Side-chain replacements in a minibinder for ribonuclease VapC

The target was the ribonuclease VapC, with this sequence: MIVDVNILLYAVDESSPHHDVAHAWLEDAMNGDVRVGFPWHSLVGFVRIATHPKIFTAPMTGREAWQFVDEWLDHDMAWVPLPTDRHRRVLGRLIDDHYATGNLVPDAHLAALAIEHGVAICSFDTDFARFPEVEWINPLQR

The starting minibinder had this sequence: QFKLGISVAEFELMERIVDLQDEIYGIDKKEANKLAEKLRKMSKAELEAEVERLEKELAEKRQ

Structure prediction before any mutation:
Amino acid sequence: MIVDVNILLYAVDESSPHHDVAHAWLEDAMNGDVRVGFPWHSLVGFVRIATHPKIFTAPMTGREAWQFVDEWLDHDMAWVPLPTDRHRRVLGRLIDDHYATGNLVPDAHLAALAIEHGVAICSFDTDFARFPEVEWINPLQR
Amino acid sequence: QFKLGISVAEFELMERIVDLQDEIYGIDKKEANKLAEKLRKMSKAELEAEVERLEKELAEKRQ
């Protein structure tokens, strides 16, 4: 399986209403028998949001955010899904078939990674229902 | 300590509002932080309405 940005953010943010679900879900997955994929899109999105200079009075520093990245990627169950030589064709097809524009394009990119590696995507974002080619796991729905 | 405290969707709306306010009025970091504190108290629907209002205001300014 691979994880979206929101999984990472809610798992870290104790003030999130989704925190308990996301934290338990990610901890169970990392201690399970299935590899947990961390796309660079999701890791970079986590760092960008957690360090945002204008939204938070006390954002994470880049070092603090990167420590989470290092800890996740040091885990035995962690892997990084990279685009394959098929990514251009798979992503292009998803964009065309589902009219993916604007904010749906990053979701299509994650869906393409999931298809290329034959894995599910884990996200709280209901927009993934638009990509029936990929198995979508929402932690709210066991 | 880091506190997002909102959904990622709400964060994106807040980021858009702060960026629009900066483009229209030229706000600094202190003003942006104060605005973000106010926006945390708004519902998602209120945030969406504010984005729409500011987008209209920016479009009128550019005419």

All structures and binding changes described here are computational predictions, not experimental observations.

The first variant, F2Y, altered a binder loop phenylalanine that rested against the target's A50, F56 and M60. It was evaluated for its predicted effect on binding, and the call was unfavorable. The tyrosine variant could not be placed reliably on the target. Its added hydroxyl may have been hard to accommodate among those nonpolar residues, and the starting design remained the incumbent.

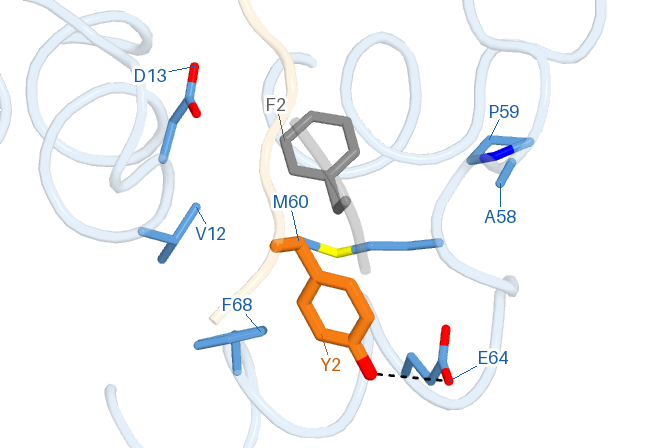
F2Y near target residues including V12, D13 and M60, with the old side chain in gray, the new one in orange and the target's residues in blue. Dashes in these pictures mark polar contacts in a single prediction; the text goes by what most predictions agree on, which may be fewer bonds.

K29I and R40F came together in the binder's second helix, where K29 had grazed the target's P53, and R40 its I55 and F56. With both made, recognition of the target was predicted to improve. I29 settled against P53 and F40 against I55 and F56, while the binder's N33 gained a hydrogen bond to the backbone of P53. Greasy side chains probably suited this nonpolar stretch better than charged ones, though the credit could not be divided here. This variant became the incumbent.

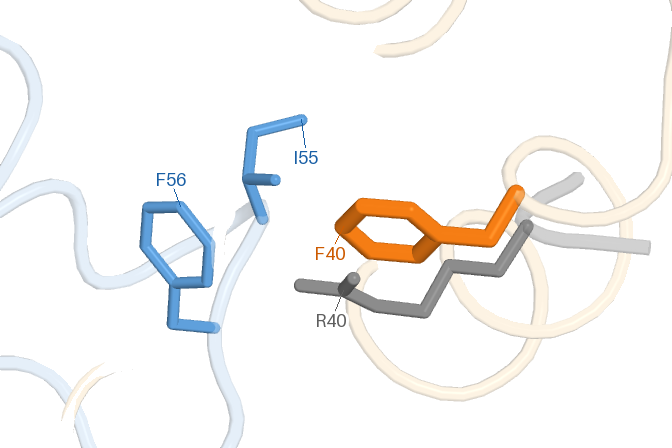
R40F beside the target's I55 and F56.

A36V enlarged a second-helix alanine that lay against the target's I55. Once it was introduced, the modelled interaction weakened sharply. No trustworthy binding arrangement emerged, perhaps because valine's branched side chain needed more room than I55 left it. A36 stayed.

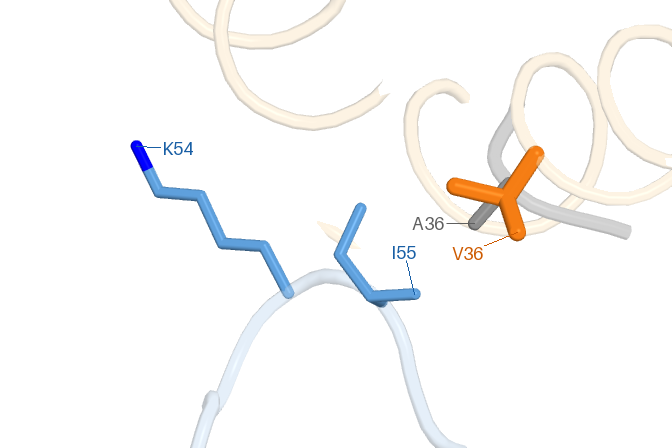
A36V with the target's K54 and I55.

F11I changed a first-helix residue nestled among the target's I49, H52, I55 and F56. Benchmarked against the incumbent, the variant ranked far lower for predicted binding, and its position on the target was uncertain. Isoleucine is also hydrophobic, so the site seemed to need the reach and flat face of the ring. F11 was kept.

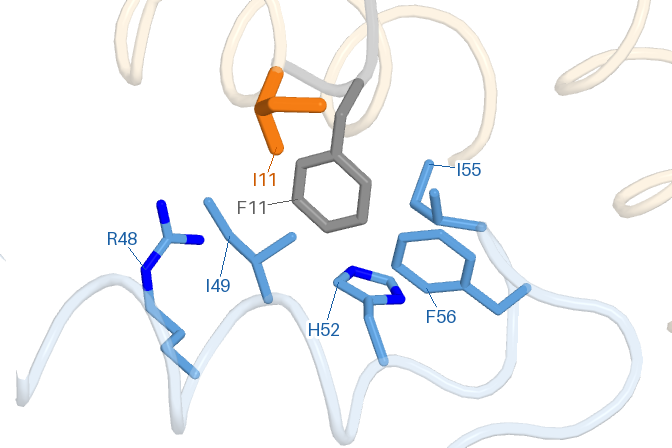
F11I among the target's R48, I49, H52, I55 and F56.

A32S added a hydroxyl to a binder alanine that touched the target's K54. The call on its computed effect on binding was neutral. Serine kept that contact and formed a hydrogen bond to the backbone of K54, which may only have repaid the cost of taking the hydroxyl out of water. The incumbent retained alanine.

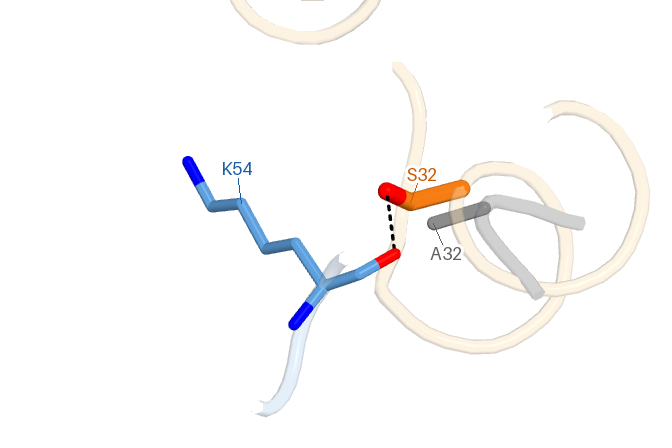
A32S next to the target's K54.

The next variant combined E12H, E15D and N33L. The binder's E12 had brushed the target's N103, while E15 formed a salt bridge with R48 and lay against H52, hydrogen bonding to it. N33 bonded to the backbone of P53 and K54 and touched T57. With these replacements, recognition was expected to deteriorate severely, and the complex could not be modelled with confidence. Aspartate might have fallen short of R48, and leucine's side chain cannot hydrogen bond, but no single replacement could be blamed. None was kept.

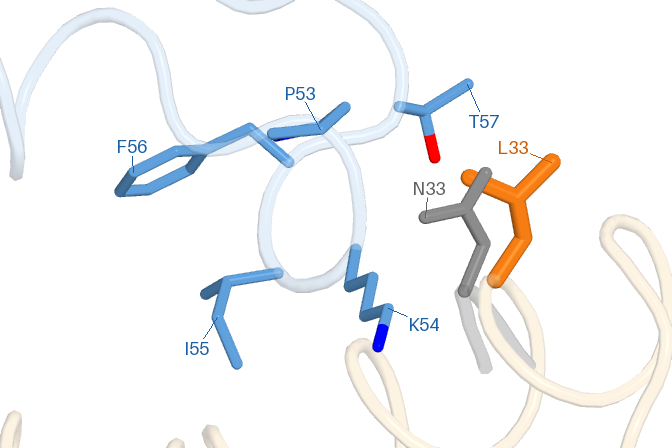
N33L with the target's P53 through T57, the variant overlaid on the earlier design's pose.

G5A and S7V both lay in the binder's opening loop. G5 made backbone hydrogen bonds to the target's D13 and S15, and S7 only skimmed Y10. Once the pair was introduced, the predicted interaction weakened greatly, leaving no dependable pose. Glycine allows close approaches and backbone angles that other residues resist, which could explain the loss, although valine may have contributed. Both were dropped.

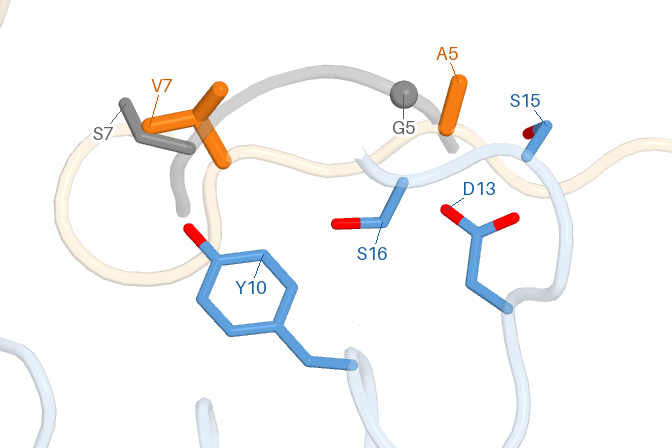
G5A and S7V near the target's Y10, D13, S15 and S16.

Q1K put a positive charge on the binder's first residue, which had been in marginal contact with the target's E14. Against the incumbent, this variant ranked higher for predicted binding and took its place. The lysine made only a glancing contact with A58, which did not explain the gain. Attraction to the acidic E14 was a plausible contributor, since a later model showed a salt bridge between them.

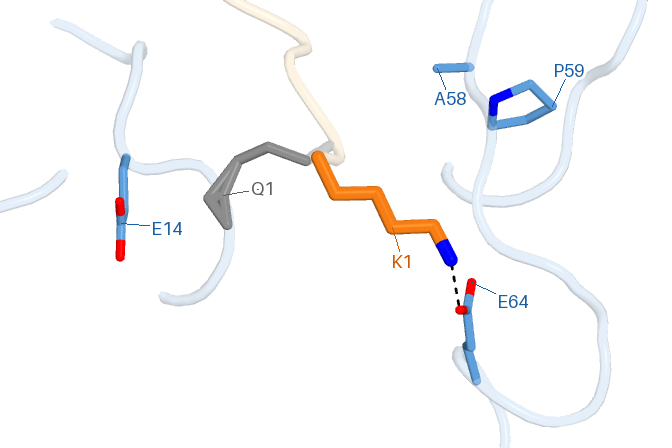
Q1K with the target's E14, A58, P59 and E64.

I29K restored the binder's original lysine where isoleucine now leaned on the target's P53 and K54. Evaluated for its predicted effect on binding, it was strongly unfavorable. The lysine hardly reached P53, and it probably traded a snug nonpolar contact for a positive charge close to that of K54. This reversal showed that I29 mattered in its own right, and it stayed.

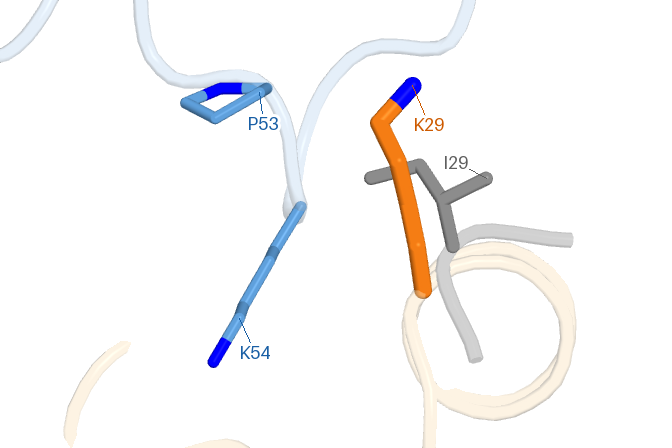
I29K beside the target's P53 and K54.

K3M was paired with E15K. The binder's K3 rested on the target's S15, and its E15 engaged R48 and H52. Were both made, recognition was predicted to deteriorate drastically. The variant found no convincing placement. Reversing the charge at position 15 would set lysine against arginine, a likely source of repulsion, though K3M was not tested alone. The incumbent stood.

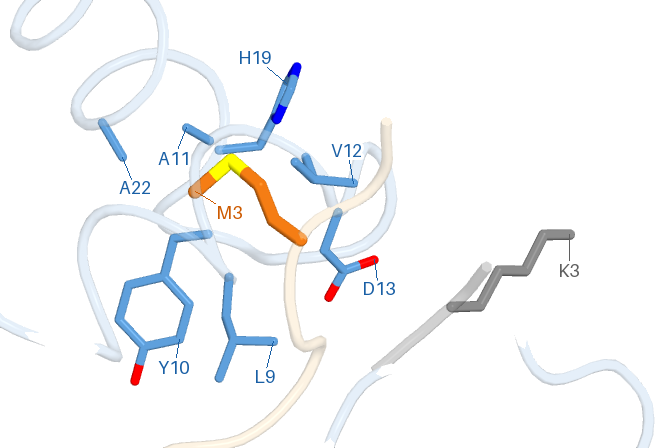
K3M near the target's L9 through D13, H19 and A22, the variant overlaid on the earlier design's pose.

N33H replaced the binder asparagine that touched the target's T57 and hydrogen bonded to the backbone of P53 and K54. Once it was introduced, the computed interaction strengthened. Histidine bonded to the backbone of P53 and F56 and lay against K54 and T57, so its ring apparently added surface contact while still supplying polar partners. Elsewhere, the binder's L4 stopped nestling against D13 and its V8 lost hold of Y10. Even so, this became the incumbent.

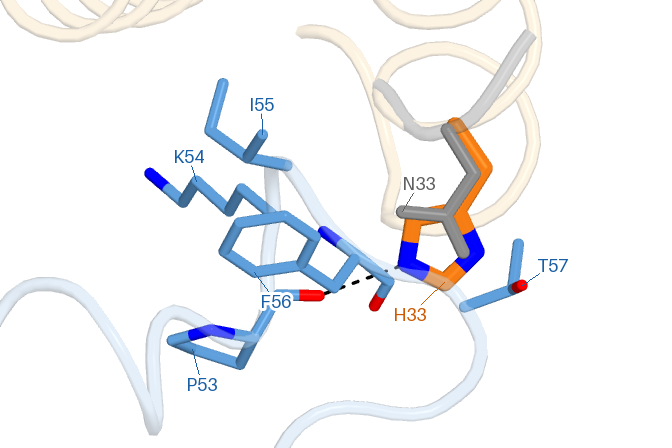
N33H along the target's P53 through T57.

H33S then exchanged that histidine, with its links to the target's P53, K54, F56 and T57, for serine. The variant ranked far below the incumbent for predicted binding and had no reliable docking position. Serine can hydrogen bond too, but it was probably too short to span the gap that asparagine and histidine had crossed. H33 remained.

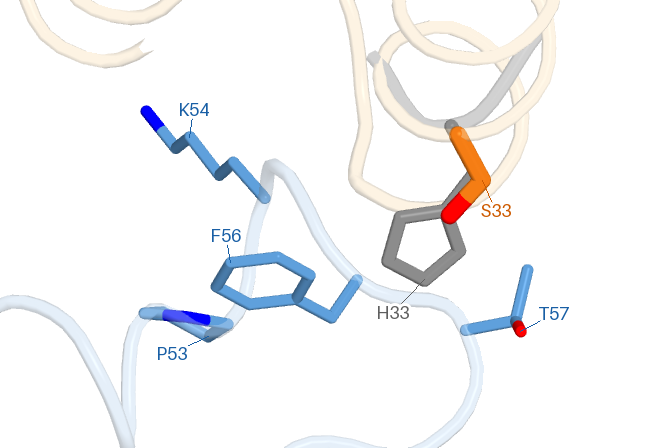
H33S with the target's P53, K54, F56 and T57.

F40I altered the binder ring that covered the target's I55 and F56. The call on predicted binding was strongly unfavorable. Isoleucine made no lasting contact with the target, and a new salt bridge from the binder's D19 to K54 did not compensate. As at position 11, a shorter hydrophobic side chain seemed unable to reach what phenylalanine could, so F40 was retained.

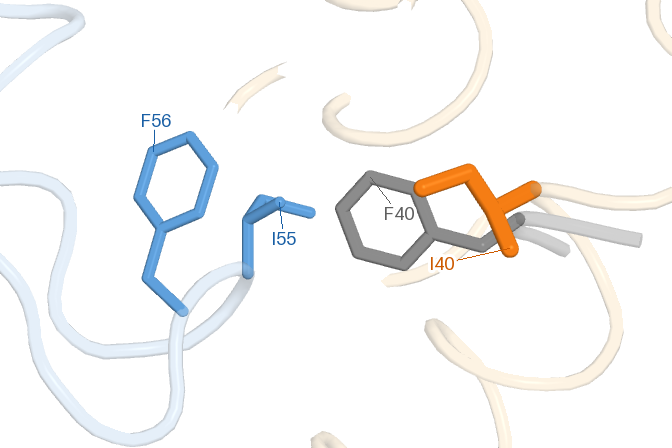
F40I beside the target's I55 and F56.

S7Y placed a large ring in the binder's loop, where serine had just skirted the target's Y10. With it, recognition was expected to deteriorate substantially. Tyrosine reached the target's H18, and the binder's L4, V8 and V18 regained contacts with D13, Y10 and I55, respectively, but its H33 lost the hydrogen bond to the backbone of F56. The bulk may have shifted the whole binder, though the contacts did not clearly account for so large a loss. S7 stayed.

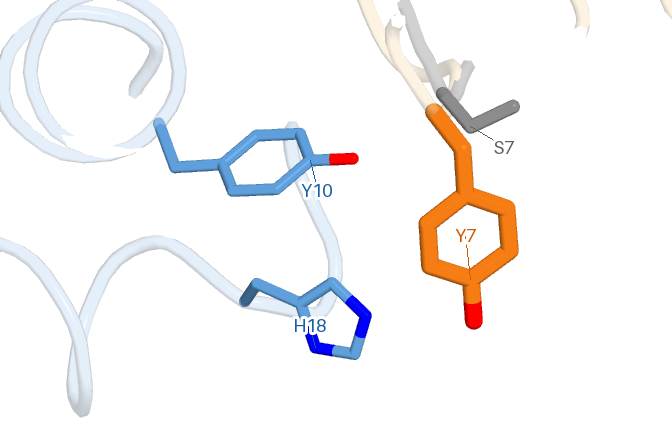
S7Y with the target's Y10 and H18.

E10Q, E12Y and E37Q together removed three negative charges from the binder. E10 and E37 had no persistent target contact, and E12 now grazed the target's R48. Once these were introduced, the modelled interaction strengthened. Y12 lay against I49, while neither glutamine engaged the target steadily. The binder's F2 also reached L9, and its V8 recovered a backbone hydrogen bond to Y10. Covering the nonpolar I49 with a ring was a plausible benefit, but the change in charge could also have helped. All three entered the incumbent.

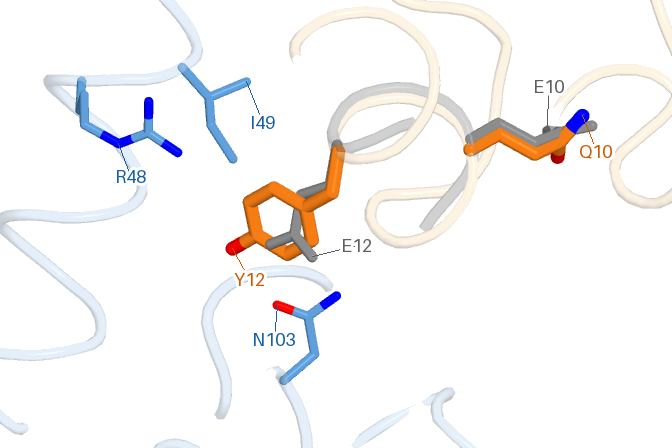
E12Y and E10Q with the target's R48, I49 and N103.

G5S, Y12L and H33M were then tried together. The binder's G5 bonded to the target's D13 and S15, Y12 touched I49, and H33 held the stretch from P53 to T57. Benchmarked against the incumbent, the variant ranked far lower for predicted binding, with its pose left unresolved. Crowding at the glycine, loss of the tyrosine ring or loss of histidine's hydrogen bonds could each have been responsible. The set was discarded.

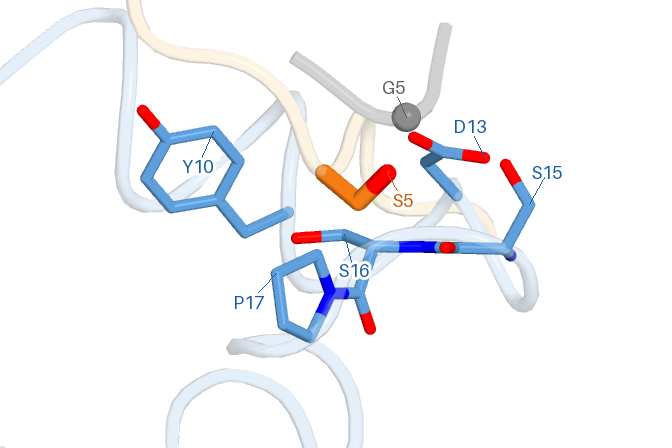
G5S near the target's Y10, D13, S15, S16 and P17, the variant overlaid on the earlier design's pose.

Another variant joined K3L, V18A and F40K. The binder's K3 touched the target's S15, V18 sat against K54 and I55, and F40 against I55 and F56. The call on computed binding was heavily unfavorable, and no credible complex formed in the model. Both V18A and F40K withdrew nonpolar surface from around I55, a likely cost, though their effects could not be separated from that of K3L. The incumbent was unchanged.

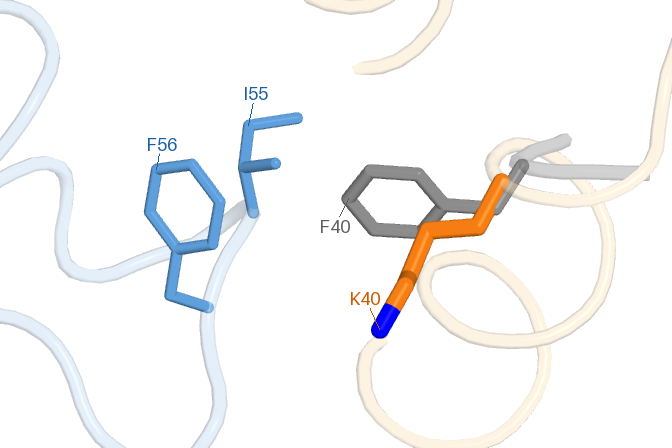
F40K by the target's I55 and F56, the variant overlaid on the earlier design's pose.

L4I came with E15S. The binder's L4 leaned on the target's F56 and made a backbone hydrogen bond to D13, while E15 paired with R48 and H52. With both replaced, recognition was predicted to deteriorate steeply, and the binder's placement became doubtful. Serine lacks glutamate's length and charge, and isoleucine's branching near the backbone might have disturbed the loop. Either could have done the damage, and neither was adopted.

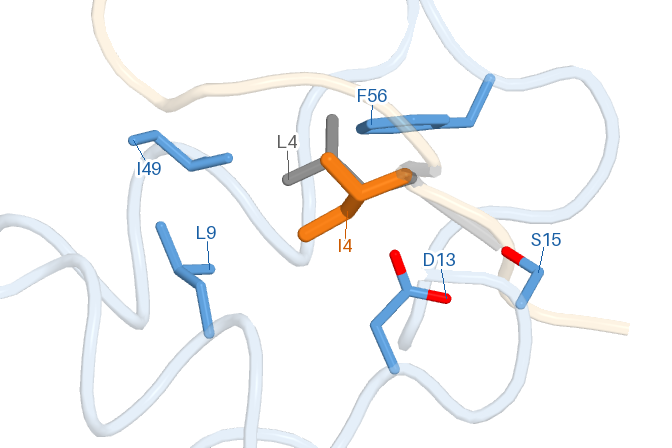
L4I among the target's L9, D13, S15, I49 and F56.

F2D put an acid in place of the binder ring that now contacted the target's L9, A50, F56 and M60. Once it was introduced, the predicted interaction weakened greatly. Aspartate touched F56 and T57 and hydrogen bonded to S15, T57 and A58. The binder's V8 gained contacts with V5 and I49, and its D19 paired with K54, but its K3 and G5 let go of S15 and V8 lost its bond to Y10. The new polar contacts apparently could not make up for a vacated hydrophobic patch and a rearranged loop. F2 was kept.

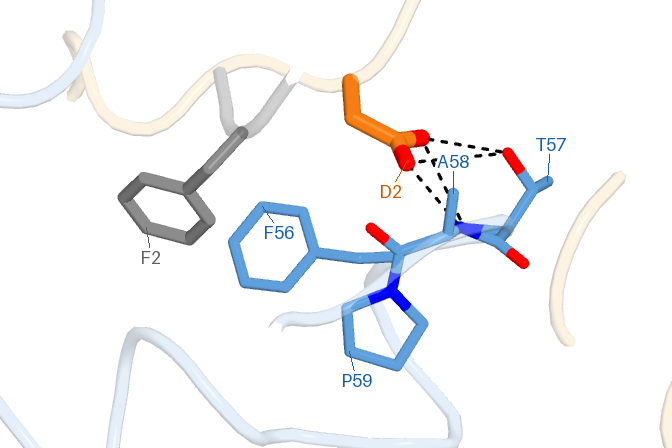
F2D with the target's F56, T57, A58 and P59, the old binder overlaid on the new pose.

The best design overall carried Q1K, E10Q, E12Y, K29I, N33H, E37Q and R40F. It ranked far above the start for predicted binding, and its interface was modelled with confidence. Its sequence was: KFKLGISVAQFYLMERIVDLQDEIYGIDIKEAHKLAQKLFKMSKAELEAEVERLEKELAEKRQ

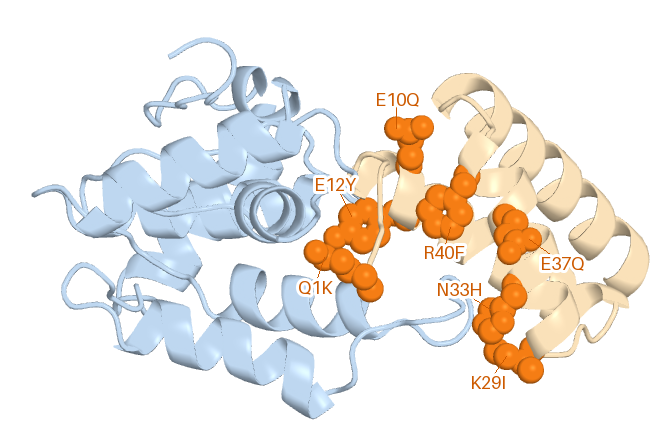
The whole final complex, with the target in pale blue, the binder in pale orange and the side chains that differ from the start as orange spheres.

For this target, the predictions favored a binder that surrounded I55 and F56 with closely fitted nonpolar side chains. That meant phenylalanine at binder positions 2, 11 and 40, a small alanine at 36, and isoleucine at 29 beside the target's P53 and K54. The binder's L4, M14 and V18 also lined this patch, and its Y12 covered I49, although none was tested alone.

Around that core, the predictions favored histidine at binder position 33, reaching the target's backbone, and lysine at 1, near E14. The best design also kept E15 facing the target's R48 and H52, D22 paired with K54, and G5 against D13 and S15, though E15 and G5 were only changed in combinations and D22 never was. Position 32 accepted alanine or serine. The changes to avoid, by these predictions, were isoleucine in place of the rings at 11 and 40, polar groups at 2, lysine at 29, a short side chain at 33, and extra bulk at 7 or 36.